Client: What chemical problem does this site on bacterial peptide chain release factor 2 pose for a binder?

Consultant: Its helices mix leucines, valines and aromatic rings with many glutamates and lysines. A binder has to cover the greasy surfaces while giving nearby charges and exposed backbone groups suitable partners.

Client: The target sequence is: MNEVLNMIDDLKKVKQKLVSGDTAGAIKLIDESVAYKEKEVKDFETWLEEEERLAASKMQSPSESQYDLPFPEGVR

The starting design, an 86-residue minibinder with three helices, is: SLPVVRHNRRLVKPVKKAYRLAIKLIKYFKAGDPPKTRKVAKKLVKTIDIIIDLLEELVKNWDSYSEEDKEFIAFVVRQSHSMLIN

This is the structural model for those sequences.
Amino acid sequence: MNEVLNMIDDLKKVKQKLVSGDTAGAIKLIDESVAYKEKEVKDFETWLEEEERLAASKMQSPSESQYDLPFPEGVR
Amino acid sequence: SLPVVRHNRRLVKPVKKAYRLAIKLIKYFKAGDPPKTRKVAKKLVKTIDIIIDLLEELVKNWDSYSEEDKEFIAFVVRQSHSMLIN
Repeated sequence: MNEVLNMIDDLKKVKQKLVSGDTAGAIKLIDESVAYKEKEVKDFETWLEEEERLAASKMQSPSESQYDLPFPEGVR
Repeated sequence: SLPVVRHNRRLVKPVKKAYRLAIKLIKYFKAGDPPKTRKVAKKLVKTIDIIIDLLEELVKNWDSYSEEDKEFIAFVVRQSHSMLIN
């Protein structure tokens, strides 16, 4: 739960700076390395697609865990 | 569970859009282009609102999730958060 609340709080801060016209302040809150994360973002999305496919296929015979895939390399 | 994985996929889609808008925001701001900066900032605000709504749905339903689903949500949210925020 704390992870969800923390993301909401941080996104509200970014929104508040953008709405007030403080674009420099909003950019300071945004990850400065954002341009280097393209592969990690793609791998994360692909991983989630596969998790959905596996979850859909497990209706008949659930194993010990519903979340079996290793996390993709390079995600921070 | 399938519903939890699908909700997280619904969440990650606008997070990826916000990531790409953030790249454009930085680019146009550093280039000194106020009209383009303002345009991207408005799109980013709208995308952030979508993300917040989906996150608040997770908060609202939190007690209904299994411990395994809670761990999955926490992981997806940590990764999504780190894509956008320093």

What kind of evidence is there for each change?

Consultant: All structures and effects here come from computation, not from experiment. Each variant is compared with the template, meaning the best design up to that point.

Client: What happens with K16G, in the binder's first helix?

Consultant: Predicted affinity stays about the same. The lysine lies against target V41 and forms a salt bridge with E45, whereas glycine only grazes E45. Binder R20, a helical turn away, now pairs with that glutamate, which may make up for the loss. The starting design remains the template.

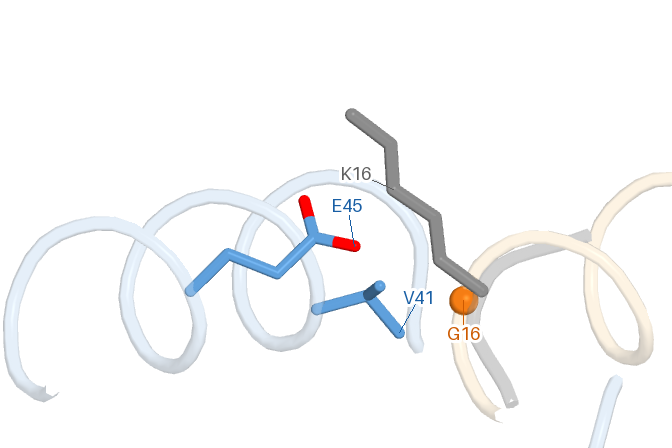
K16G beside target V41 and E45, with the old side chain in gray, the new one in orange and target residues in blue. Only one of the repeated predictions is pictured each time, with dashes for its possible hydrogen bonds; the description keeps to bonds found in a majority of the models.

Client: And Y19W, further along that helix?

Consultant: Predicted affinity increases. Tyrosine hydrogen-bonds to the backbone of target V34 and E38 and rests against V34, K37 and V41. Tryptophan keeps the bond to V34 and lies across V34, E38 and V41. Its indole probably suits this spot by offering a broader ring along with a hydrogen-bond donor. This variant becomes the template.

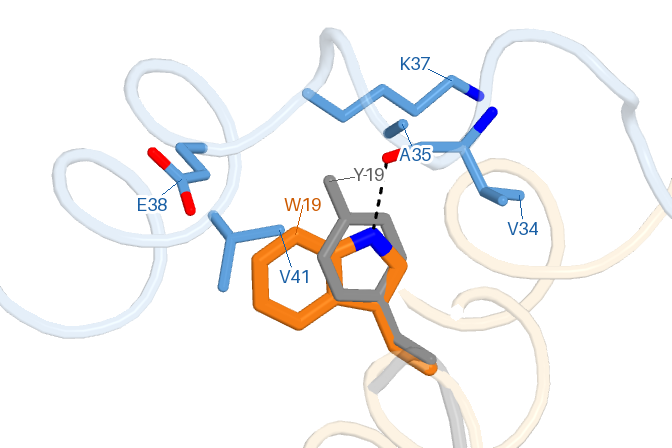
Y19W with target V34, A35, K37, E38 and V41.

Client: What does V77I do in the third helix?

Consultant: Computed binding hardly moves. Valine and isoleucine both sit against target E3, V4 and M7. The extra carbon reaches no new partner, so valine appears sufficient and stays in the template.

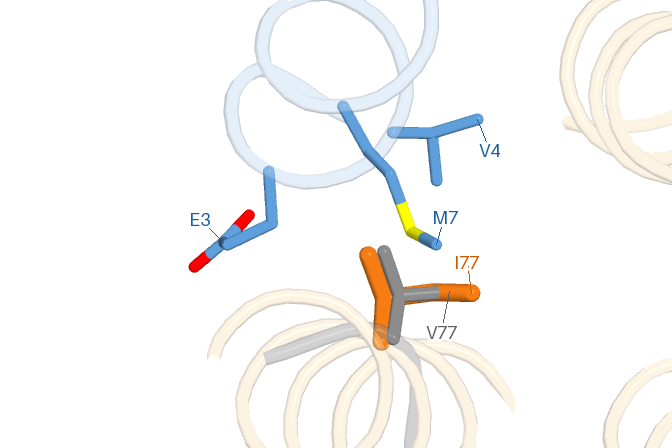
V77I next to target E3, V4 and M7.

Client: How does F72L fare, in the same helix?

Consultant: It is predicted to leave binding about where it is. The phenyl ring touches target W47, L48 and E51, while the smaller leucine reaches only W47. Elsewhere, binder W19 gains contact with target K37 and binder I23 loses target A35. The ring's wider coverage seems to add little, though the template keeps it.

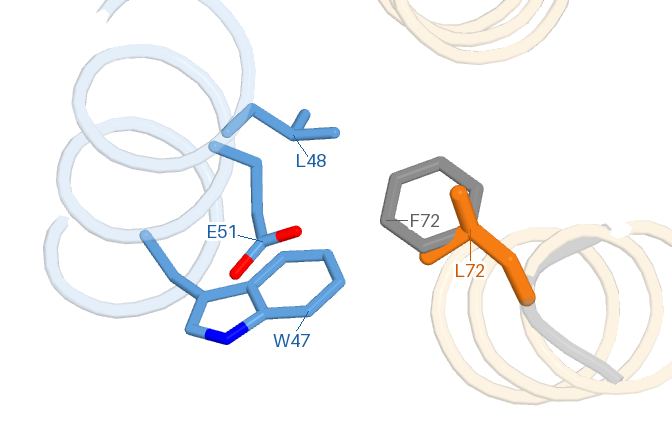
F72L near target W47, L48 and E51.

Client: What about S80I, also in the third helix?

Consultant: There is no real change in predicted affinity. Serine touches target M7, and isoleucine extends to F44 as well, a reasonable partner for a nonpolar side chain. However, binder V12 shifts from target F44 and L48 toward E45, among other small rearrangements. Gains and losses may cancel, and the change is not kept.

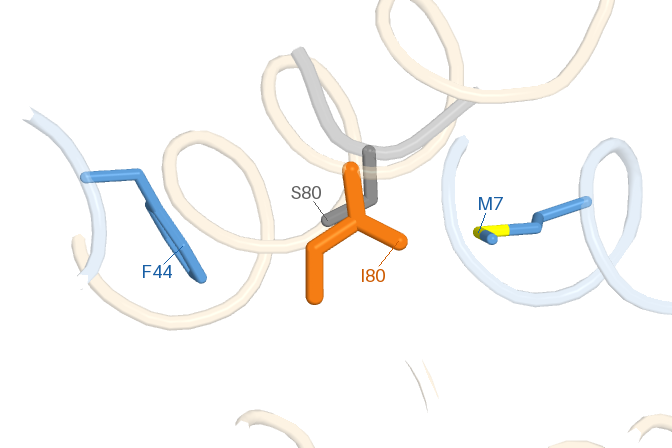
S80I with target M7 and F44.

Client: Back in the first helix, what comes of R9K?

Consultant: Computed binding holds steady. Lysine preserves arginine's salt bridges with target E49 and E52 and its contact with L48, although it lies less closely against E49. Either positive side chain seems to suit this acidic patch. The template retains arginine.

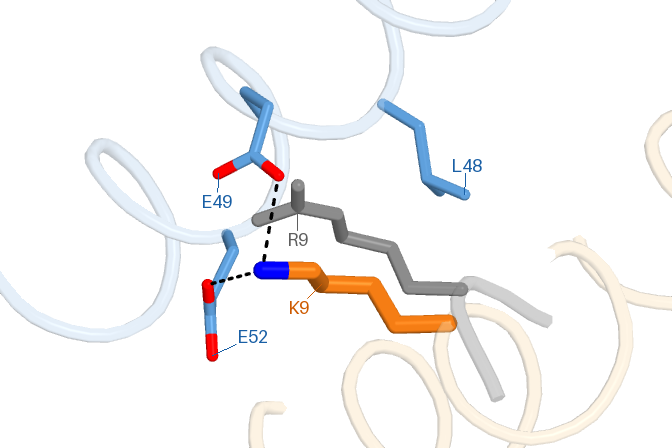
R9K facing target L48, E49 and E52.

Client: And L2M, near the binder's amino terminus?

Consultant: Predicted affinity is essentially unchanged. Leucine covers target A55, A56 and M59, and methionine keeps the alanines while trading M59 for E52. Binder R6 loses its salt bridge to E52, and binder V5 moves off target E51. This edge appears to tolerate some reshuffling, and leucine stays.

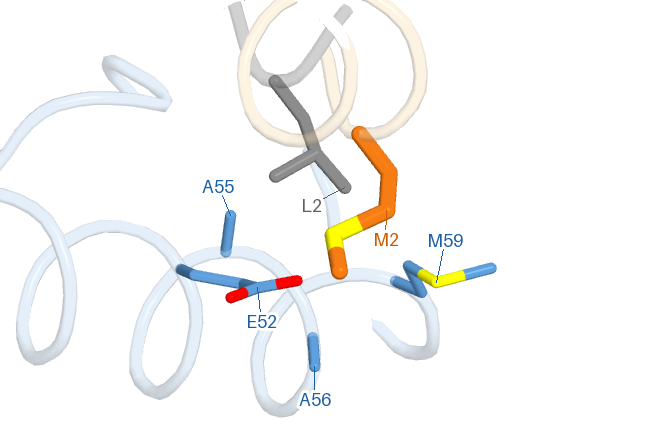
L2M alongside target E52, A55, A56 and M59.

Client: What is the effect of W19F?

Consultant: It is predicted to weaken binding. Phenylalanine still contacts target V34, E38 and V41, and adds K37, but it has no donor for the hydrogen bond to the V34 backbone. Tyrosine and tryptophan both make that bond. Taken together, the three residues suggest that this position benefits from a large ring and a donor, so tryptophan stays.

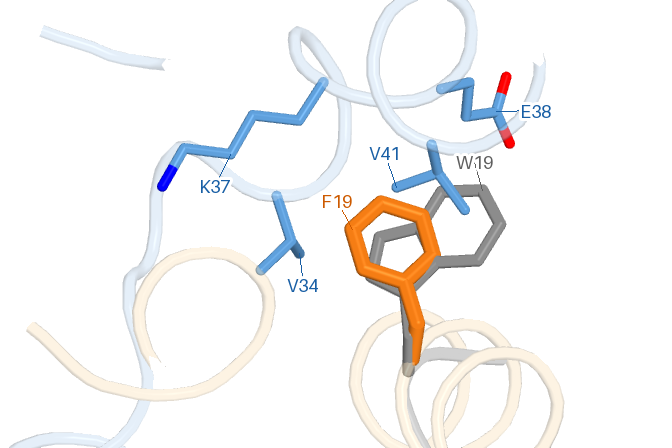
W19F with target V34, K37, E38 and V41.

Client: How about H81R, toward the end of the third helix?

Consultant: Computed binding comes out much the same. Histidine lies against target N6, M7 and D10 and hydrogen-bonds to D10. Arginine forms a salt bridge with D10 and stays near M7, but gives up the other close contacts. The charge pair may simply offset the lost fit, and histidine remains.

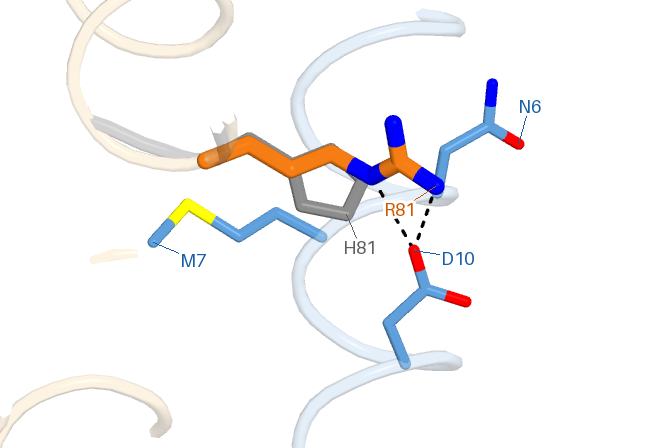
H81R beside target N6, M7 and D10.

Client: What does L84R do, a turn further on?

Consultant: Predicted affinity decreases sharply. The backbone of L84 hydrogen-bonds to the backbone of target D31. With arginine that bond is gone, and the side chain lies against the nonpolar target L11. Binder W19 also loses its bond to target V34, while binder V5 and V12 lose target E51 and F44, respectively.

Client: Why would a side chain affect a backbone bond?

Consultant: Arginine has the same backbone groups, so the effect is presumably indirect. A charge is costly to bury in greasy surroundings, and accommodating it may displace this end of the helix and disturb the wider fit. The template keeps leucine.

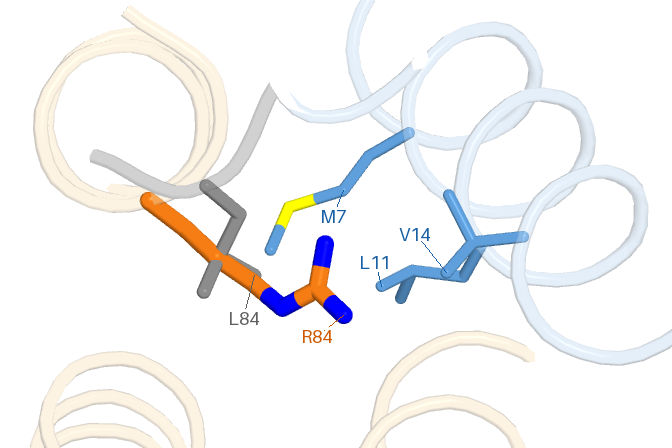
L84R near target M7, L11 and V14.

Client: In the second helix, what happens with I48K?

Consultant: Computed binding goes down. Isoleucine nestles against target L11 and V14, while lysine holds only V14. Other contacts shift in both directions, with binder F72 losing target L48 and binder Q79 losing target F44, for example. The likely cost is a charge replacing a branched hydrocarbon on a nonpolar stripe, close to the target's own positive K15. The change is dropped.

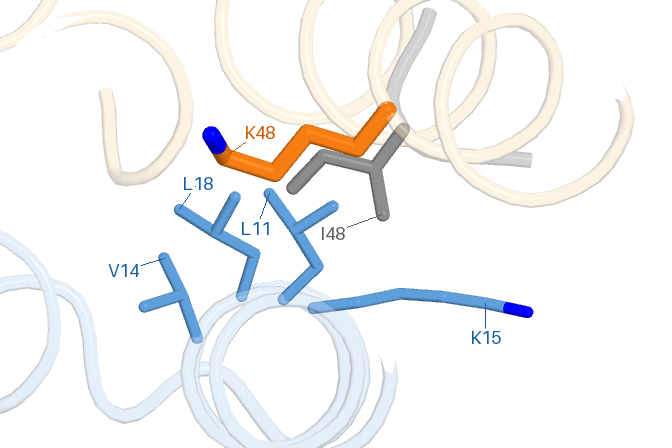
I48K with target L11, V14, K15 and L18.

Client: And N8F, in the first helix?

Consultant: Here predicted affinity decreases. Asparagine only brushes target L48, whereas phenylalanine settles against it, and binder V12 gains contact with target E45. These contacts do not explain the decline, but they show that added hydrophobic contact is no guarantee of a better prediction. Asparagine stays.

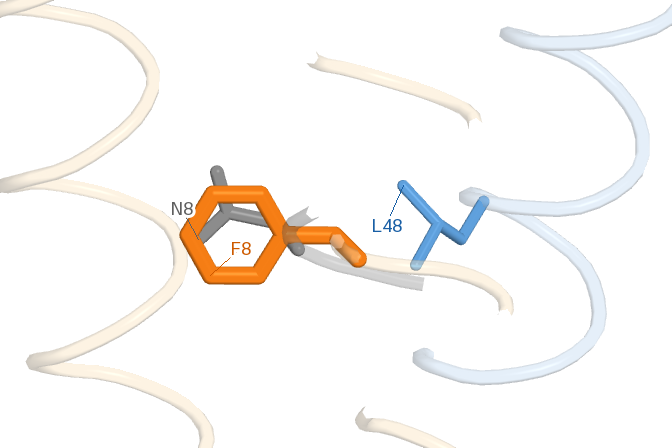
N8F next to target L48.

Client: What comes of I52L, in the second helix?

Consultant: It is predicted neither to strengthen nor to weaken binding appreciably. Both isomers touch target L11 and K12. Leucine also reaches I8, while binder V59 loses target L5. Either shape seems to serve on this stripe, and the template keeps isoleucine.

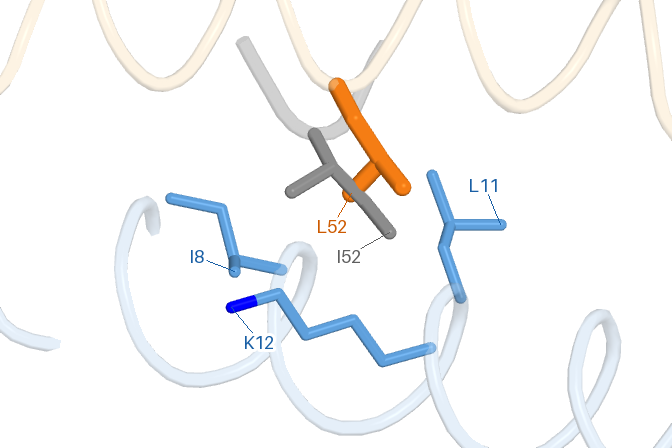
I52L against target I8, L11 and K12.

Client: How does A74M turn out, in the third helix?

Consultant: Computed binding is about level with the template. Methionine, like alanine, contacts just target E3, and binder V59 loses target M1. A longer nonpolar chain probably has little to gain beside a glutamate, and it is not carried forward.

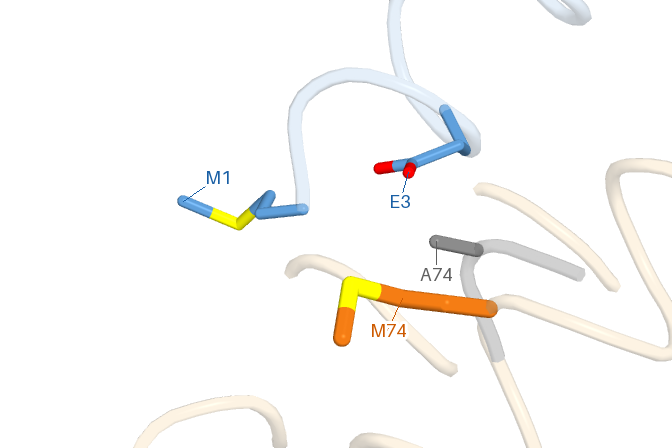
A74M near target M1 and E3.

Client: What about F29Y, late in the first helix?

Consultant: Predicted affinity barely shifts. Either ring lies against target T23, A24 and I27, and the added hydroxyl makes no hydrogen bond to the target. The shared ring appears to do the work, so phenylalanine remains.

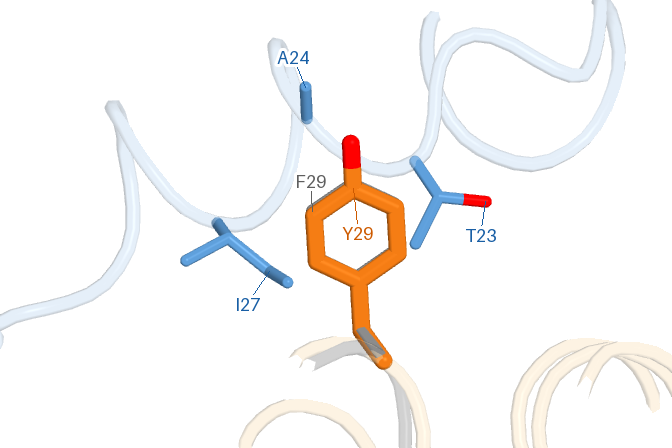
F29Y with target T23, A24 and I27.

Client: And F72S, in the third helix?

Consultant: Computed binding again stays roughly the same. The ring's contacts with target W47, L48 and E51 disappear, and serine finds no lasting partner. Together with the leucine variant, this suggests that the position contributes little despite its hydrophobic neighbors. The template is unchanged.

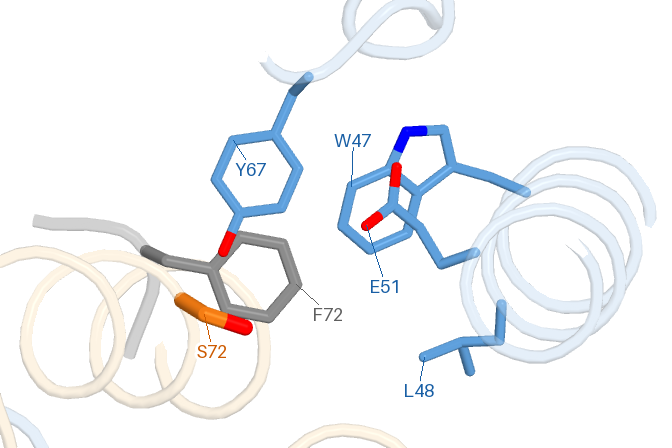
F72S near target W47, L48, E51 and Y67.

Client: What does I85F do, in the loop at the binder's carboxyl terminus?

Consultant: It is predicted to strengthen binding. Isoleucine touches only target D10, while phenylalanine also reaches L11, V14 and L29. Binder V15 gains contact with target M7, and binder H81 loosens against target N6 and D10 but keeps its hydrogen bond to D10. The longer, flat side chain probably fills a hydrophobic recess that isoleucine cannot reach. This variant becomes the template.

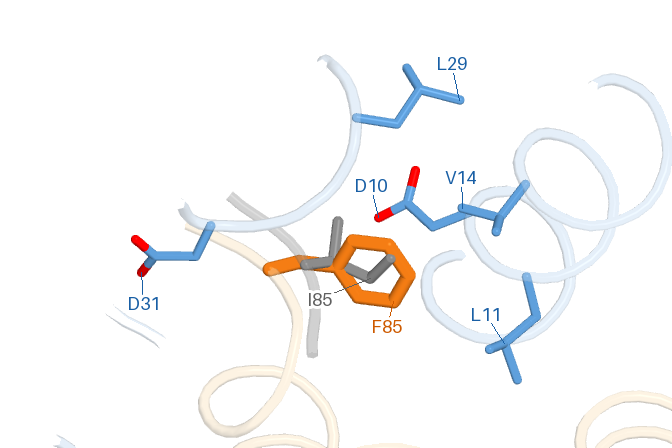
I85F with target D10, L11, V14, L29 and D31.

Client: Which design comes out best overall?

Consultant: The one carrying Y19W+I85F. Its predicted affinity is far higher than that of the starting design, and its interface is modelled with confidence. Its sequence is: SLPVVRHNRRLVKPVKKAWRLAIKLIKYFKAGDPPKTRKVAKKLVKTIDIIIDLLEELVKNWDSYSEEDKEFIAFVVRQSHSMLFN

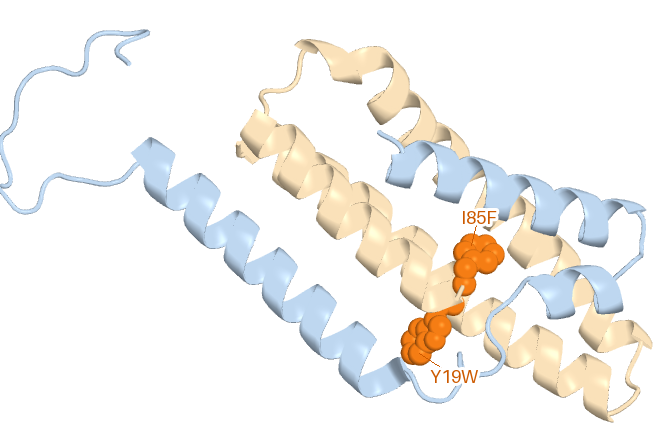
The whole final complex, with the target in pale blue, the binder in pale orange and the side chains changed from the start as orange spheres.

Client: So what does this target want from a binder?

Consultant: The predictions favor large aromatic side chains at two binder positions. At 19, tryptophan covers target V34 and V41 and hydrogen-bonds to the V34 backbone. At 85, phenylalanine reaches target L11, V14 and L29. They also favor nonpolar residues nearby, with isoleucine at binder 48 against target L11 and V14, and leucine at binder 84, whose backbone bonds to target D31.

Other binder positions allow more choice. Arginine or lysine serves at 9 opposite the target's glutamates, histidine or arginine at 81 opposite target D10, and either phenylalanine or tyrosine at 29. Similar aliphatic residues are interchangeable at 2, 52 and 77. Positions 16 and 72 tolerate small side chains, and extra bulk at 74 or 80 brings no predicted gain.

The predictions argue against a positive charge at binder 48 and especially at 84, a ring without a donor at 19, and phenylalanine at 8.